# A nanobody against ribosomal protein L7Ae

The starting design is a 119-residue nanobody that lays its CDR3 loop along a strand of ribosomal protein L7Ae from Lutispora thermophila, while CDR2 and the framework rest on a neighbouring helix.

Target sequence: MLGMAYKAGQVVTGEDTTRNAIRKNRVKLLIIAEDASDNTKKRFINSSVYYNVPYVICLTKIEMSRSLGQKIRSVAGIIDEGIAKYLMNLVENCV

Starting design: EVQLVESGGGLVQPGGSLRLSCAASGRPVSTLNVGWFRQAPGQEREFVALIYSIGGDTDYSDSAKGRFTISRDNAKNTVYLQMNSLKPEDTGVYFCAAWHYRSLIHRYWGQGTQVTVSS

In silico complex, binder last:
Amino acid sequence: MLGMAYKAGQVVTGEDTTRNAIRKNRVKLLIIAEDASDNTKKRFINSSVYYNVPYVICLTKIEMSRSLGQKIRSVAGIIDEGIAKYLMNLVENCV
Amino acid sequence: EVQLVESGGGLVQPGGSLRLSCAASGRPVSTLNVGWFRQAPGQEREFVALIYSIGGDTDYSDSAKGRFTISRDNAKNTVYLQMNSLKPEDTGVYFCAAWHYRSLIHRYWGQGTQVTVSS
Repeated sequence: MLGMAYKAGQVVTGEDTTRNAIRKNRVKLLIIAEDASDNTKKRFINSSVYYNVPYVICLTKIEMSRSLGQKIRSVAGIIDEGIAKYLMNLVENCV
Repeated sequence: EVQLVESGGGLVQPGGSLRLSCAASGRPVSTLNVGWFRQAPGQEREFVALIYSIGGDTDYSDSAKGRFTISRDNAKNTVYLQMNSLKPEDTGVYFCAAWHYRSLIHRYWGQGTQVTVSS
């Protein structure tokens, strides 16, 4: 699901890119890697709360990179609302 | 499940102070991220302050920095918002919300408490 959404342009990755997308209200669900640094987690949690974007802390960086078929990434922002809702239902067991 | 009850709102003059309380039940408040949000008439609910479950770190909106302090009393299972130097622009309904550290998909909300700052 995440890899197909990425190829369809429905996911952003990278800290700067994702932060900018959150500020522009493009992100519908924020995924933060479990093994991201504490500073990264706090920065993105704060952005999530400030801009009213739901987040989950789920997946390691390696798991996220495998799902995206890309470099090691600490965060992913889901752009499409439908995909975000679907993923939120699937990842509730990560909490 | 978590239940939240706010209290401490009221009418206060500009420059005055209020302390809001958010009493939690169902879970220890120390296991939750807790935030204060406010809503003025005709406006969307906006972030005011956040206290993290781990470490007790805090974050504030630009409008709250320097004037408001969020704190936690684990023994009373309660989170406070100390509001000093209140301005008419701070008028609104203040809500507390809580969520588990790993996810902000579902928040537990209180009923809200009215804060009015006017002469």

Numbering runs sequentially along each chain, with no antibody scheme. Residues belong to the binder unless marked as the target's. All structures and outcomes are computed rather than measured, with a model's score of the interface standing in for binding.

Leu104 and Arg102 form backbone hydrogen bonds with target Tyr55 and Ile57, and Ile105 lies against target Val56 and Met88. On the helix, Phe37, Phe47 and Trp99 surround target Val49, while Asp57 makes a salt bridge with target Lys42. Each variant is built from and compared with the working design, the best one so far.

## CDR3 and the target strand

Q: What does Asn33Lys + Ser103Thr + Ile105Phe do to the starting design?

A: Predicted binding is greatly reduced, and the model finds no reliable pose. In the starting design, CDR1 residue Asn33 hydrogen-bonds to target Tyr55, Ser103 touches target Val95, and Ile105 contacts target Val56 and Met88. All three replacements are larger, so crowding is plausible, but no single one can be blamed.

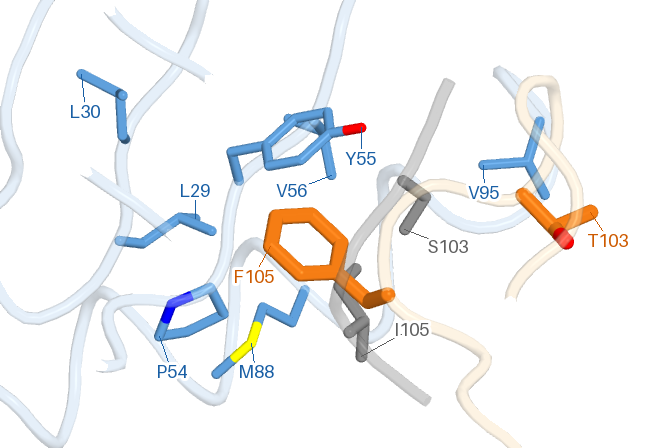
Ile105Phe and Ser103Thr, laid onto the earlier pose near target Val56, Met88 and Val95, with old side chains gray, new ones orange and target residues blue. In every panel, a dashed line is a polar contact in that particular model; the discussion ignores those that don't recur across predictions.

Q: How does Arg107Tyr fare?

A: It is predicted to be strongly deleterious, leaving the pose uncertain. Arg107, late in CDR3, hydrogen-bonds to target Asn52. A rigid ring may be unable to reproduce the reach of arginine's flexible, charged side chain.

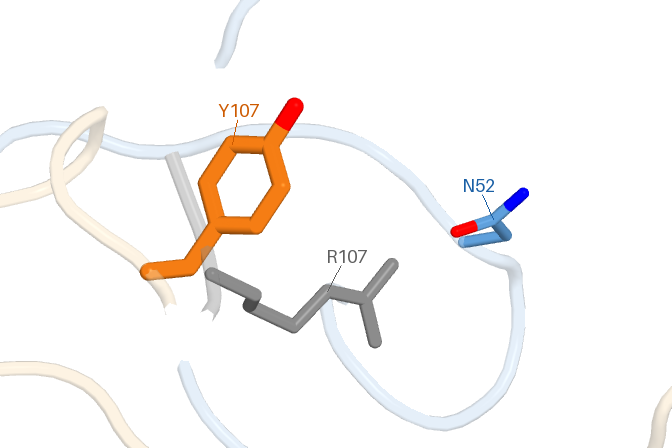
Arg107Tyr, laid onto the earlier pose beside target Asn52.

Q: What follows from Tyr52Asn + Ile105Met + Arg107Ser?

A: The variant is inferior by the score and has no dependable pose. It removes the CDR2 ring that lies on target Lys42 and Ile45, shortens the side chain reaching target Asn52, and alters the contact with target Val56 and Met88. Any of these could contribute.

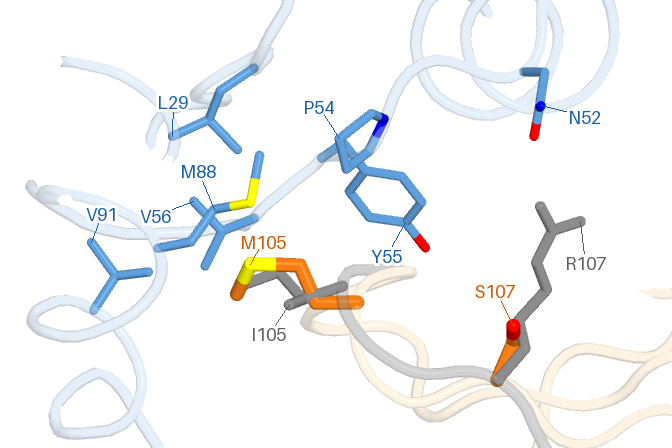
Ile105Met and Arg107Ser with target Asn52, Val56 and Met88.

Q: What is the effect of Arg102Leu?

A: Predicted binding is sharply reduced, with no trustworthy placement. Arg102 pairs its backbone with target Ile57 and touches target Val95. Leucine could in principle do both, so these contacts do not explain the loss. The positive charge may matter, since target Glu34 is nearby.

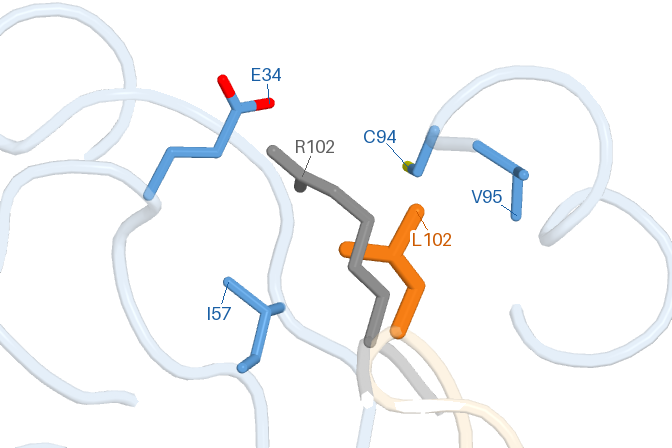
Arg102Leu with target Glu34, Ile57, Cys94 and Val95.

Q: And Tyr101Thr + Ser103Phe + Ile105Ala?

A: This variant is far inferior by the score, and its pose is unresolved. It shrinks Tyr101, which lies on target Ile57, and Ile105, which lies on target Val56 and Met88, while adding a ring beside target Val95. Lost packing and new crowding are both possible causes.

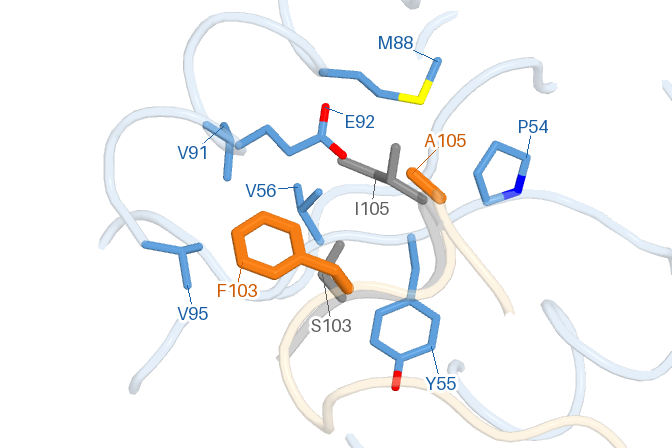
Ile105Ala and Ser103Phe with target Val56, Met88 and Val95.

## The helix face and the middle of CDR3

Q: How does Asn33Phe + Tyr52Phe + Asp59Ser compare?

A: Predicted binding is essentially unchanged, so the starting design stays. Phe33 trades the hydrogen bond to target Tyr55 for packing on target Ile45. Phe52 keeps target Lys42 and Ile45 and also touches target Asn46, to which Ser59 still hydrogen-bonds. Gains and losses may cancel.

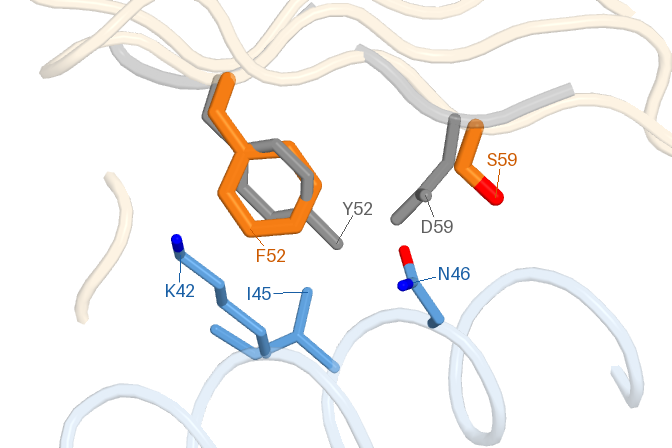
Tyr52Phe and Asp59Ser with target Lys42, Ile45 and Asn46.

Q: What happens with Ser103Pro?

A: The substitution is predicted to be highly deleterious, and no convincing pose emerges. Ser103 touches target Val95 and sits between two residues that pair with the target's backbone. Proline restricts backbone angles and may distort that stretch.

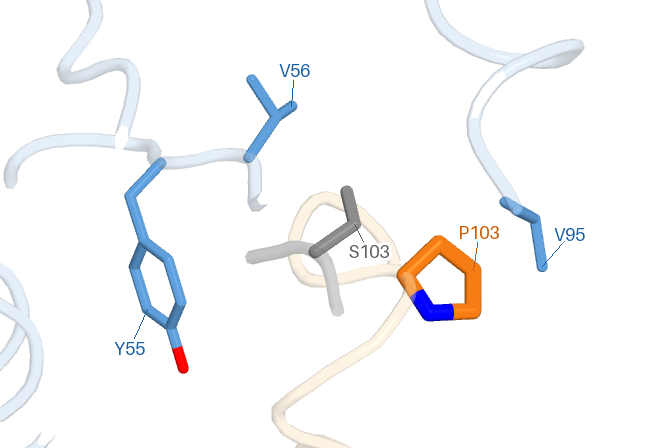
Ser103Pro with target Tyr55, Val56 and Val95.

Q: What does Gly55Asp do in CDR2?

A: Predicted binding is improved, and this becomes the working design. Gly55 has no consistent target contact, whereas Asp55 packs against target Lys42 and forms a salt bridge with it. A second carboxylate, alongside Asp57, probably suits this positive site. Ile54 also gains contact with target Asp38, and Tyr101 with target Lys41.

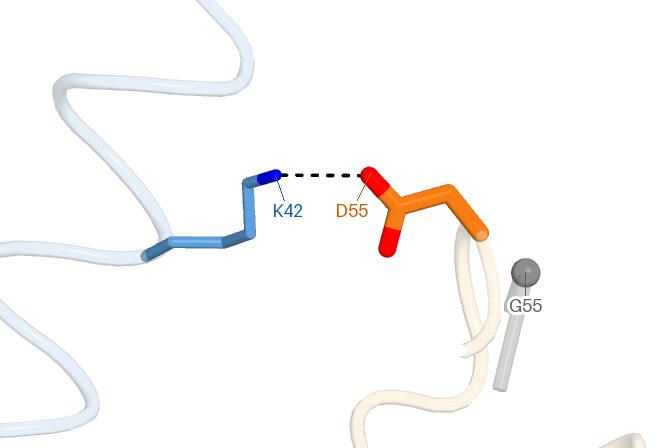
Gly55Asp with target Lys42.

Q: With Asp55 in place, how does Leu104Met fare?

A: It is superior by the score and is carried forward. Like leucine, methionine touches target Ser48, Val49 and Tyr55 and keeps the backbone bond to the last of these. The new Ile54 and Tyr101 contacts disappear, so the contacts do not account for the gain. An unbranched, flexible side chain may simply fit better between helix and strand.

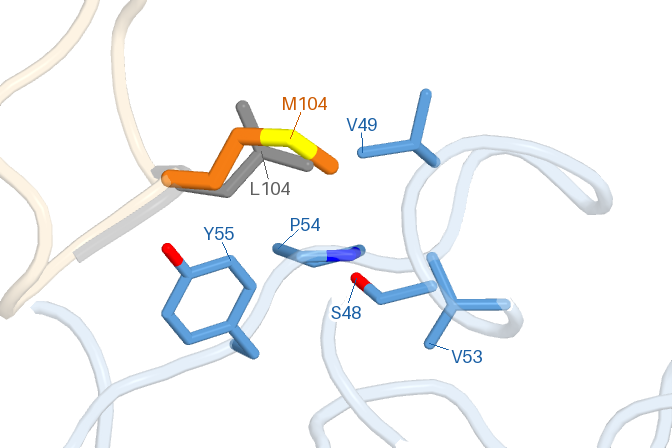
Leu104Met with target Ser48, Val49 and Tyr55.

Q: What comes of Ser103Ile + Met104Phe + Ile105Leu?

A: Predicted binding is greatly reduced. Ile103 still touches target Val95, but Phe104 loses target Ser48 and Leu105 loses target Val56. Trp99 stops packing on target Tyr55, although Arg102 gains packing on target Ile57. Extra bulk at 103 and 104 may shift the loop, but the effects are not separated.

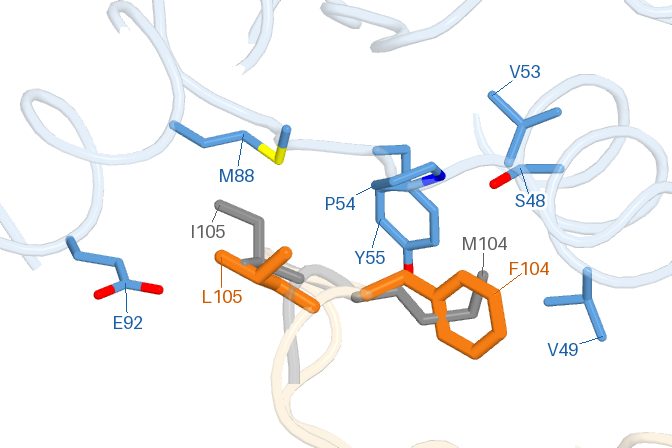
Met104Phe and Ile105Leu with target Ser48, Val49, Tyr55 and Met88.

Q: What about Ile105Leu alone?

A: It is predicted to be neutral and is not kept. Leucine retains target Val56 and Met88, and Met104 gains contact with target Pro54. This hydrophobic patch appears to accept either isomer, which points to positions 103 and 104 in the previous variant.

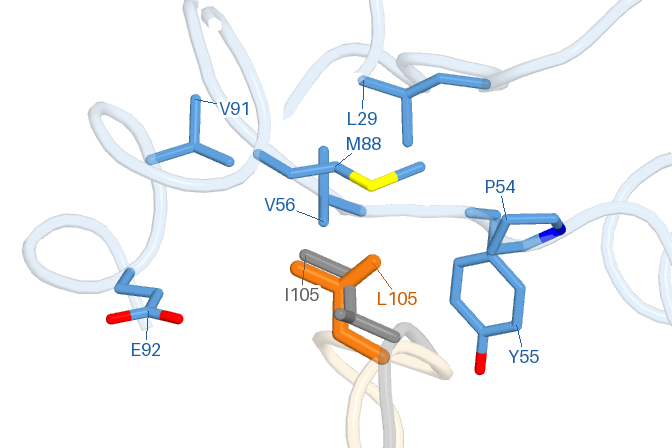
Ile105Leu with target Pro54, Val56 and Met88.

## Around target Asn46

Q: How does Thr31Arg + Leu50Lys + Ile105Leu compare?

A: The combination is predicted to be beneficial, and all three substitutions enter the working design. In CDR2, Leu50 only grazes target Ile45 and Val49, while Lys50 hydrogen-bonds to target Asn46 and packs on it and target Val49. Tyr52 gains a bond to target Asn46 and Tyr101 reaches target Ile45, though Met104 loses target Ser48.

Position 31, in CDR1, makes no lasting contact either way, and Leu105 keeps the contacts that are neutral on their own. Lysine, with its nonpolar stem and polar tip, is thus the likeliest contributor, although no variant isolates it.

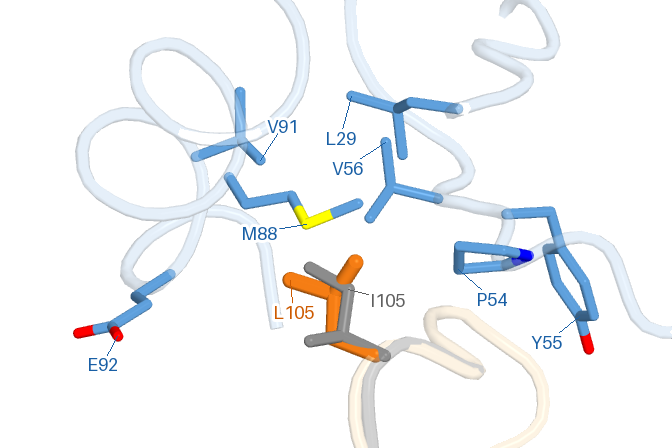
Ile105Leu with target Val56, Met88 and Val91.

Q: What does Tyr52Phe do here?

A: Predicted binding is about unchanged, and Tyr52 stays. Phenylalanine gives up hydrogen bonds to target Asn46 and the backbone of target Lys42, but still packs on target Lys42 and Ile45. The ring seems to matter more than the hydroxyl.

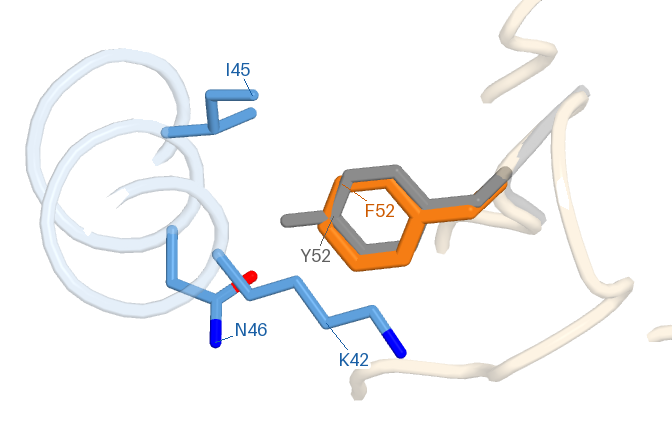
Tyr52Phe with target Lys42, Ile45 and Asn46.

Q: And Asp59Ser by itself?

A: It is far inferior by the score. Asp59 packs on target Asn46, which serine hardly reaches. The same substitution is tolerated earlier, alongside Phe33 and Phe52 and with leucine at 50, so context matters. The aspartate may now help balance the charge of Lys50.

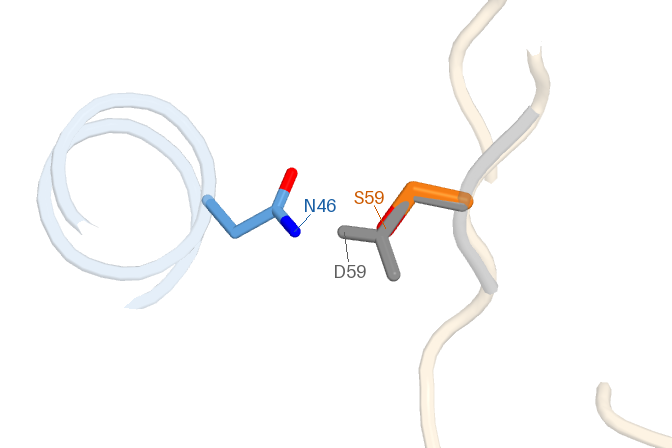
Asp59Ser with target Asn46.

## CDR3 and the neighbouring loops

Q: What is the result of Tyr101Glu?

A: It is predicted to be strongly deleterious. Tyr101 spans target Ile45 and Ile57, and its backbone hydrogen-bonds to target Tyr55. Glutamate only brushes target Tyr55 and Ile57. Met104 regains target Ser48, but Phe47 loses target Tyr50 and Asp59 loses target Asn46. A carboxylate is probably a poor match for two isoleucines.

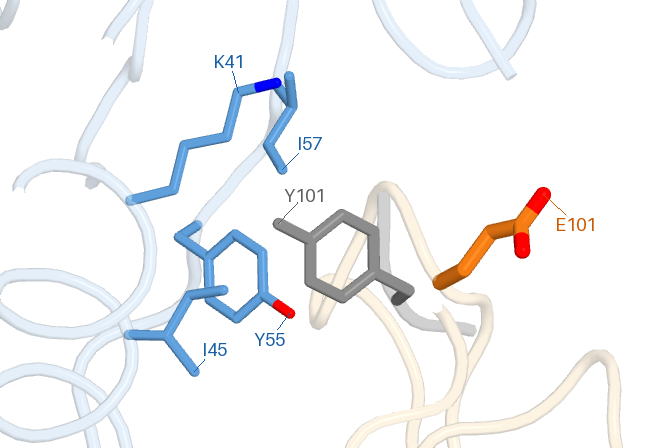
Tyr101Glu with target Lys41, Ile45, Tyr55 and Ile57.

Q: How does Tyr101Asp fare?

A: Predicted binding is again greatly reduced. The shorter acid also barely meets the strand. Tyr52 and Asp59 lose their contacts with target Asn46, and Asp55 approaches the like charge of target Asp38. New contacts from Ser103 to target Val56 and Met104 to target Ser48 do not compensate. Both acids suggest that this site needs nonpolar surface, despite nearby target Lys41.

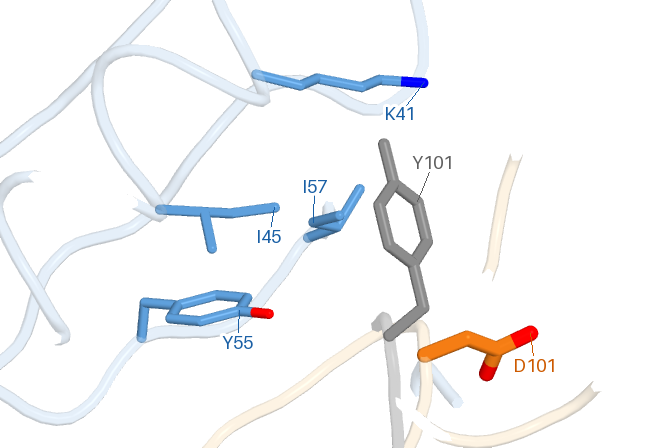
Tyr101Asp with target Lys41, Ile45, Tyr55 and Ile57.

Q: What do the reversions Arg31Thr + Lys50Leu + Met104Leu do?

A: The variant is inferior by the score. Leu50 lacks the bond to target Asn46, as now does Tyr52. Tyr101 loses target Ile45, and Arg102 loses a hydrogen bond to the backbone of target Ile57. Leu104 keeps methionine's contacts and adds target Pro54, while position 31 still has no steady partner. The result is consistent with Lys50 and Met104 being useful.

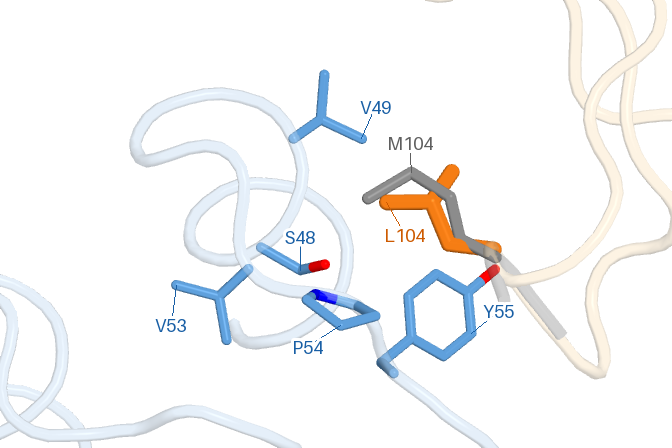
Met104Leu with target Val49, Pro54 and Tyr55.

Q: What happens with Ser103Arg?

A: The substitution is predicted to be severely deleterious, with no reliable pose. Serine's modest contact with target Val95 hardly explains so large an effect. Every variant that replaces Ser103 scores far lower, which suggests limited room or a required loop shape, though only proline and arginine are tested alone.

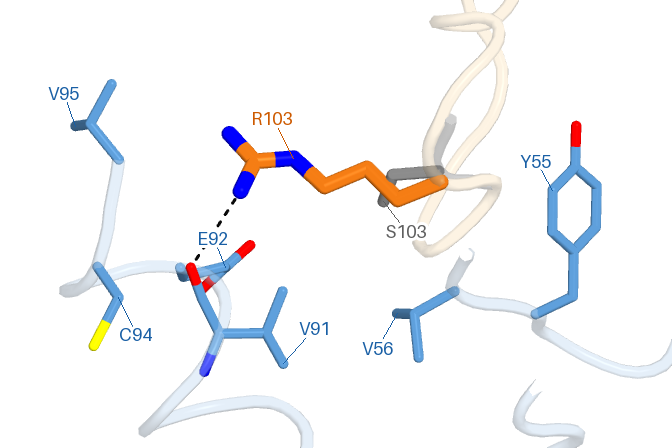
Ser103Arg with target Val56, Glu92 and Val95.

Q: How does Pro28Gly + Lys50Leu + Met104Leu compare?

A: Predicted binding is reduced. Position 28, in CDR1, has no steady target contact before or after. Leu104 again adds target Pro54, while position 50 and Tyr52 lose their bonds to target Asn46 and Tyr101 loses target Ile45. Arg31 is retained this time, so the two shared reversions are the likeliest cause.

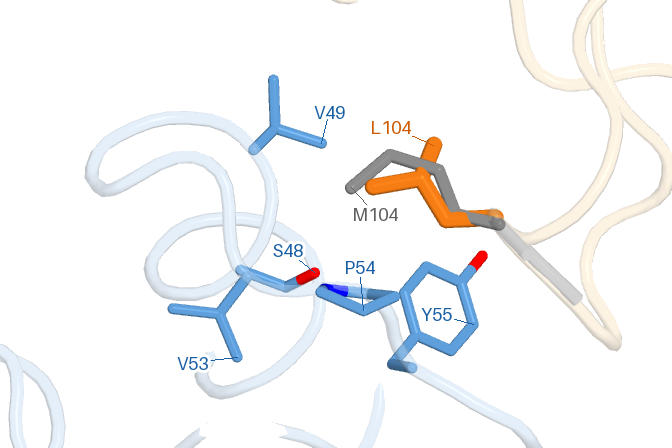
Met104Leu with target Ser48, Val49, Pro54 and Tyr55.

## The resulting interface

The best design overall carries Thr31Arg + Leu50Lys + Gly55Asp + Leu104Met + Ile105Leu. It is far superior to the starting design by the score, and its interface is modelled with confidence.

Final design: EVQLVESGGGLVQPGGSLRLSCAASGRPVSRLNVGWFRQAPGQEREFVAKIYSIDGDTDYSDSAKGRFTISRDNAKNTVYLQMNSLKPEDTGVYFCAAWHYRSMLHRYWGQGTQVTVSS

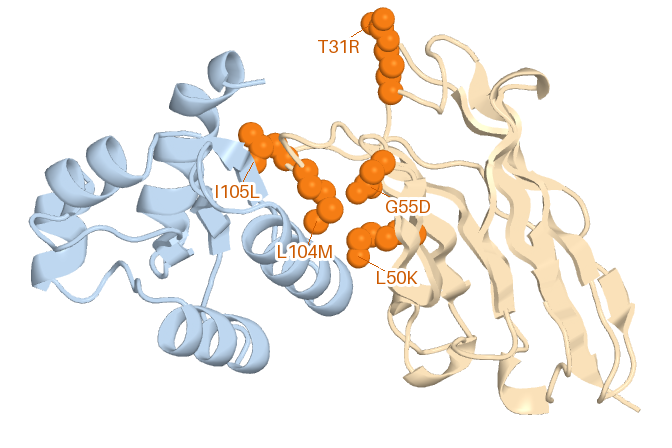
The whole final complex, with the target pale blue, the binder pale orange and side chains that differ from the start as orange spheres.

Along the target strand, the predictions favor a CDR3 that pairs its backbone with target Tyr55 and Ile57. They favor tyrosine at 101 over target Ile45 and Ile57, serine at 103, methionine at 104 against target Val49, and isoleucine or leucine at 105 against target Val56 and Met88. Arginine is preferred at 102, which in the final model makes a salt bridge with target Glu34, and at 107, beside target Asn52.

On the helix, they favor acids at 55 and 57 for target Lys42, an aromatic ring at 52, and Asp59, probably together with Lys50, at target Asn46. Phe37, Phe47 and Trp99 cover target Val49, though they are never varied. The predictions argue against acids at 101, leucine at 102, proline or bulk at 103, tyrosine at 107, and serine at 59 when Lys50 is present.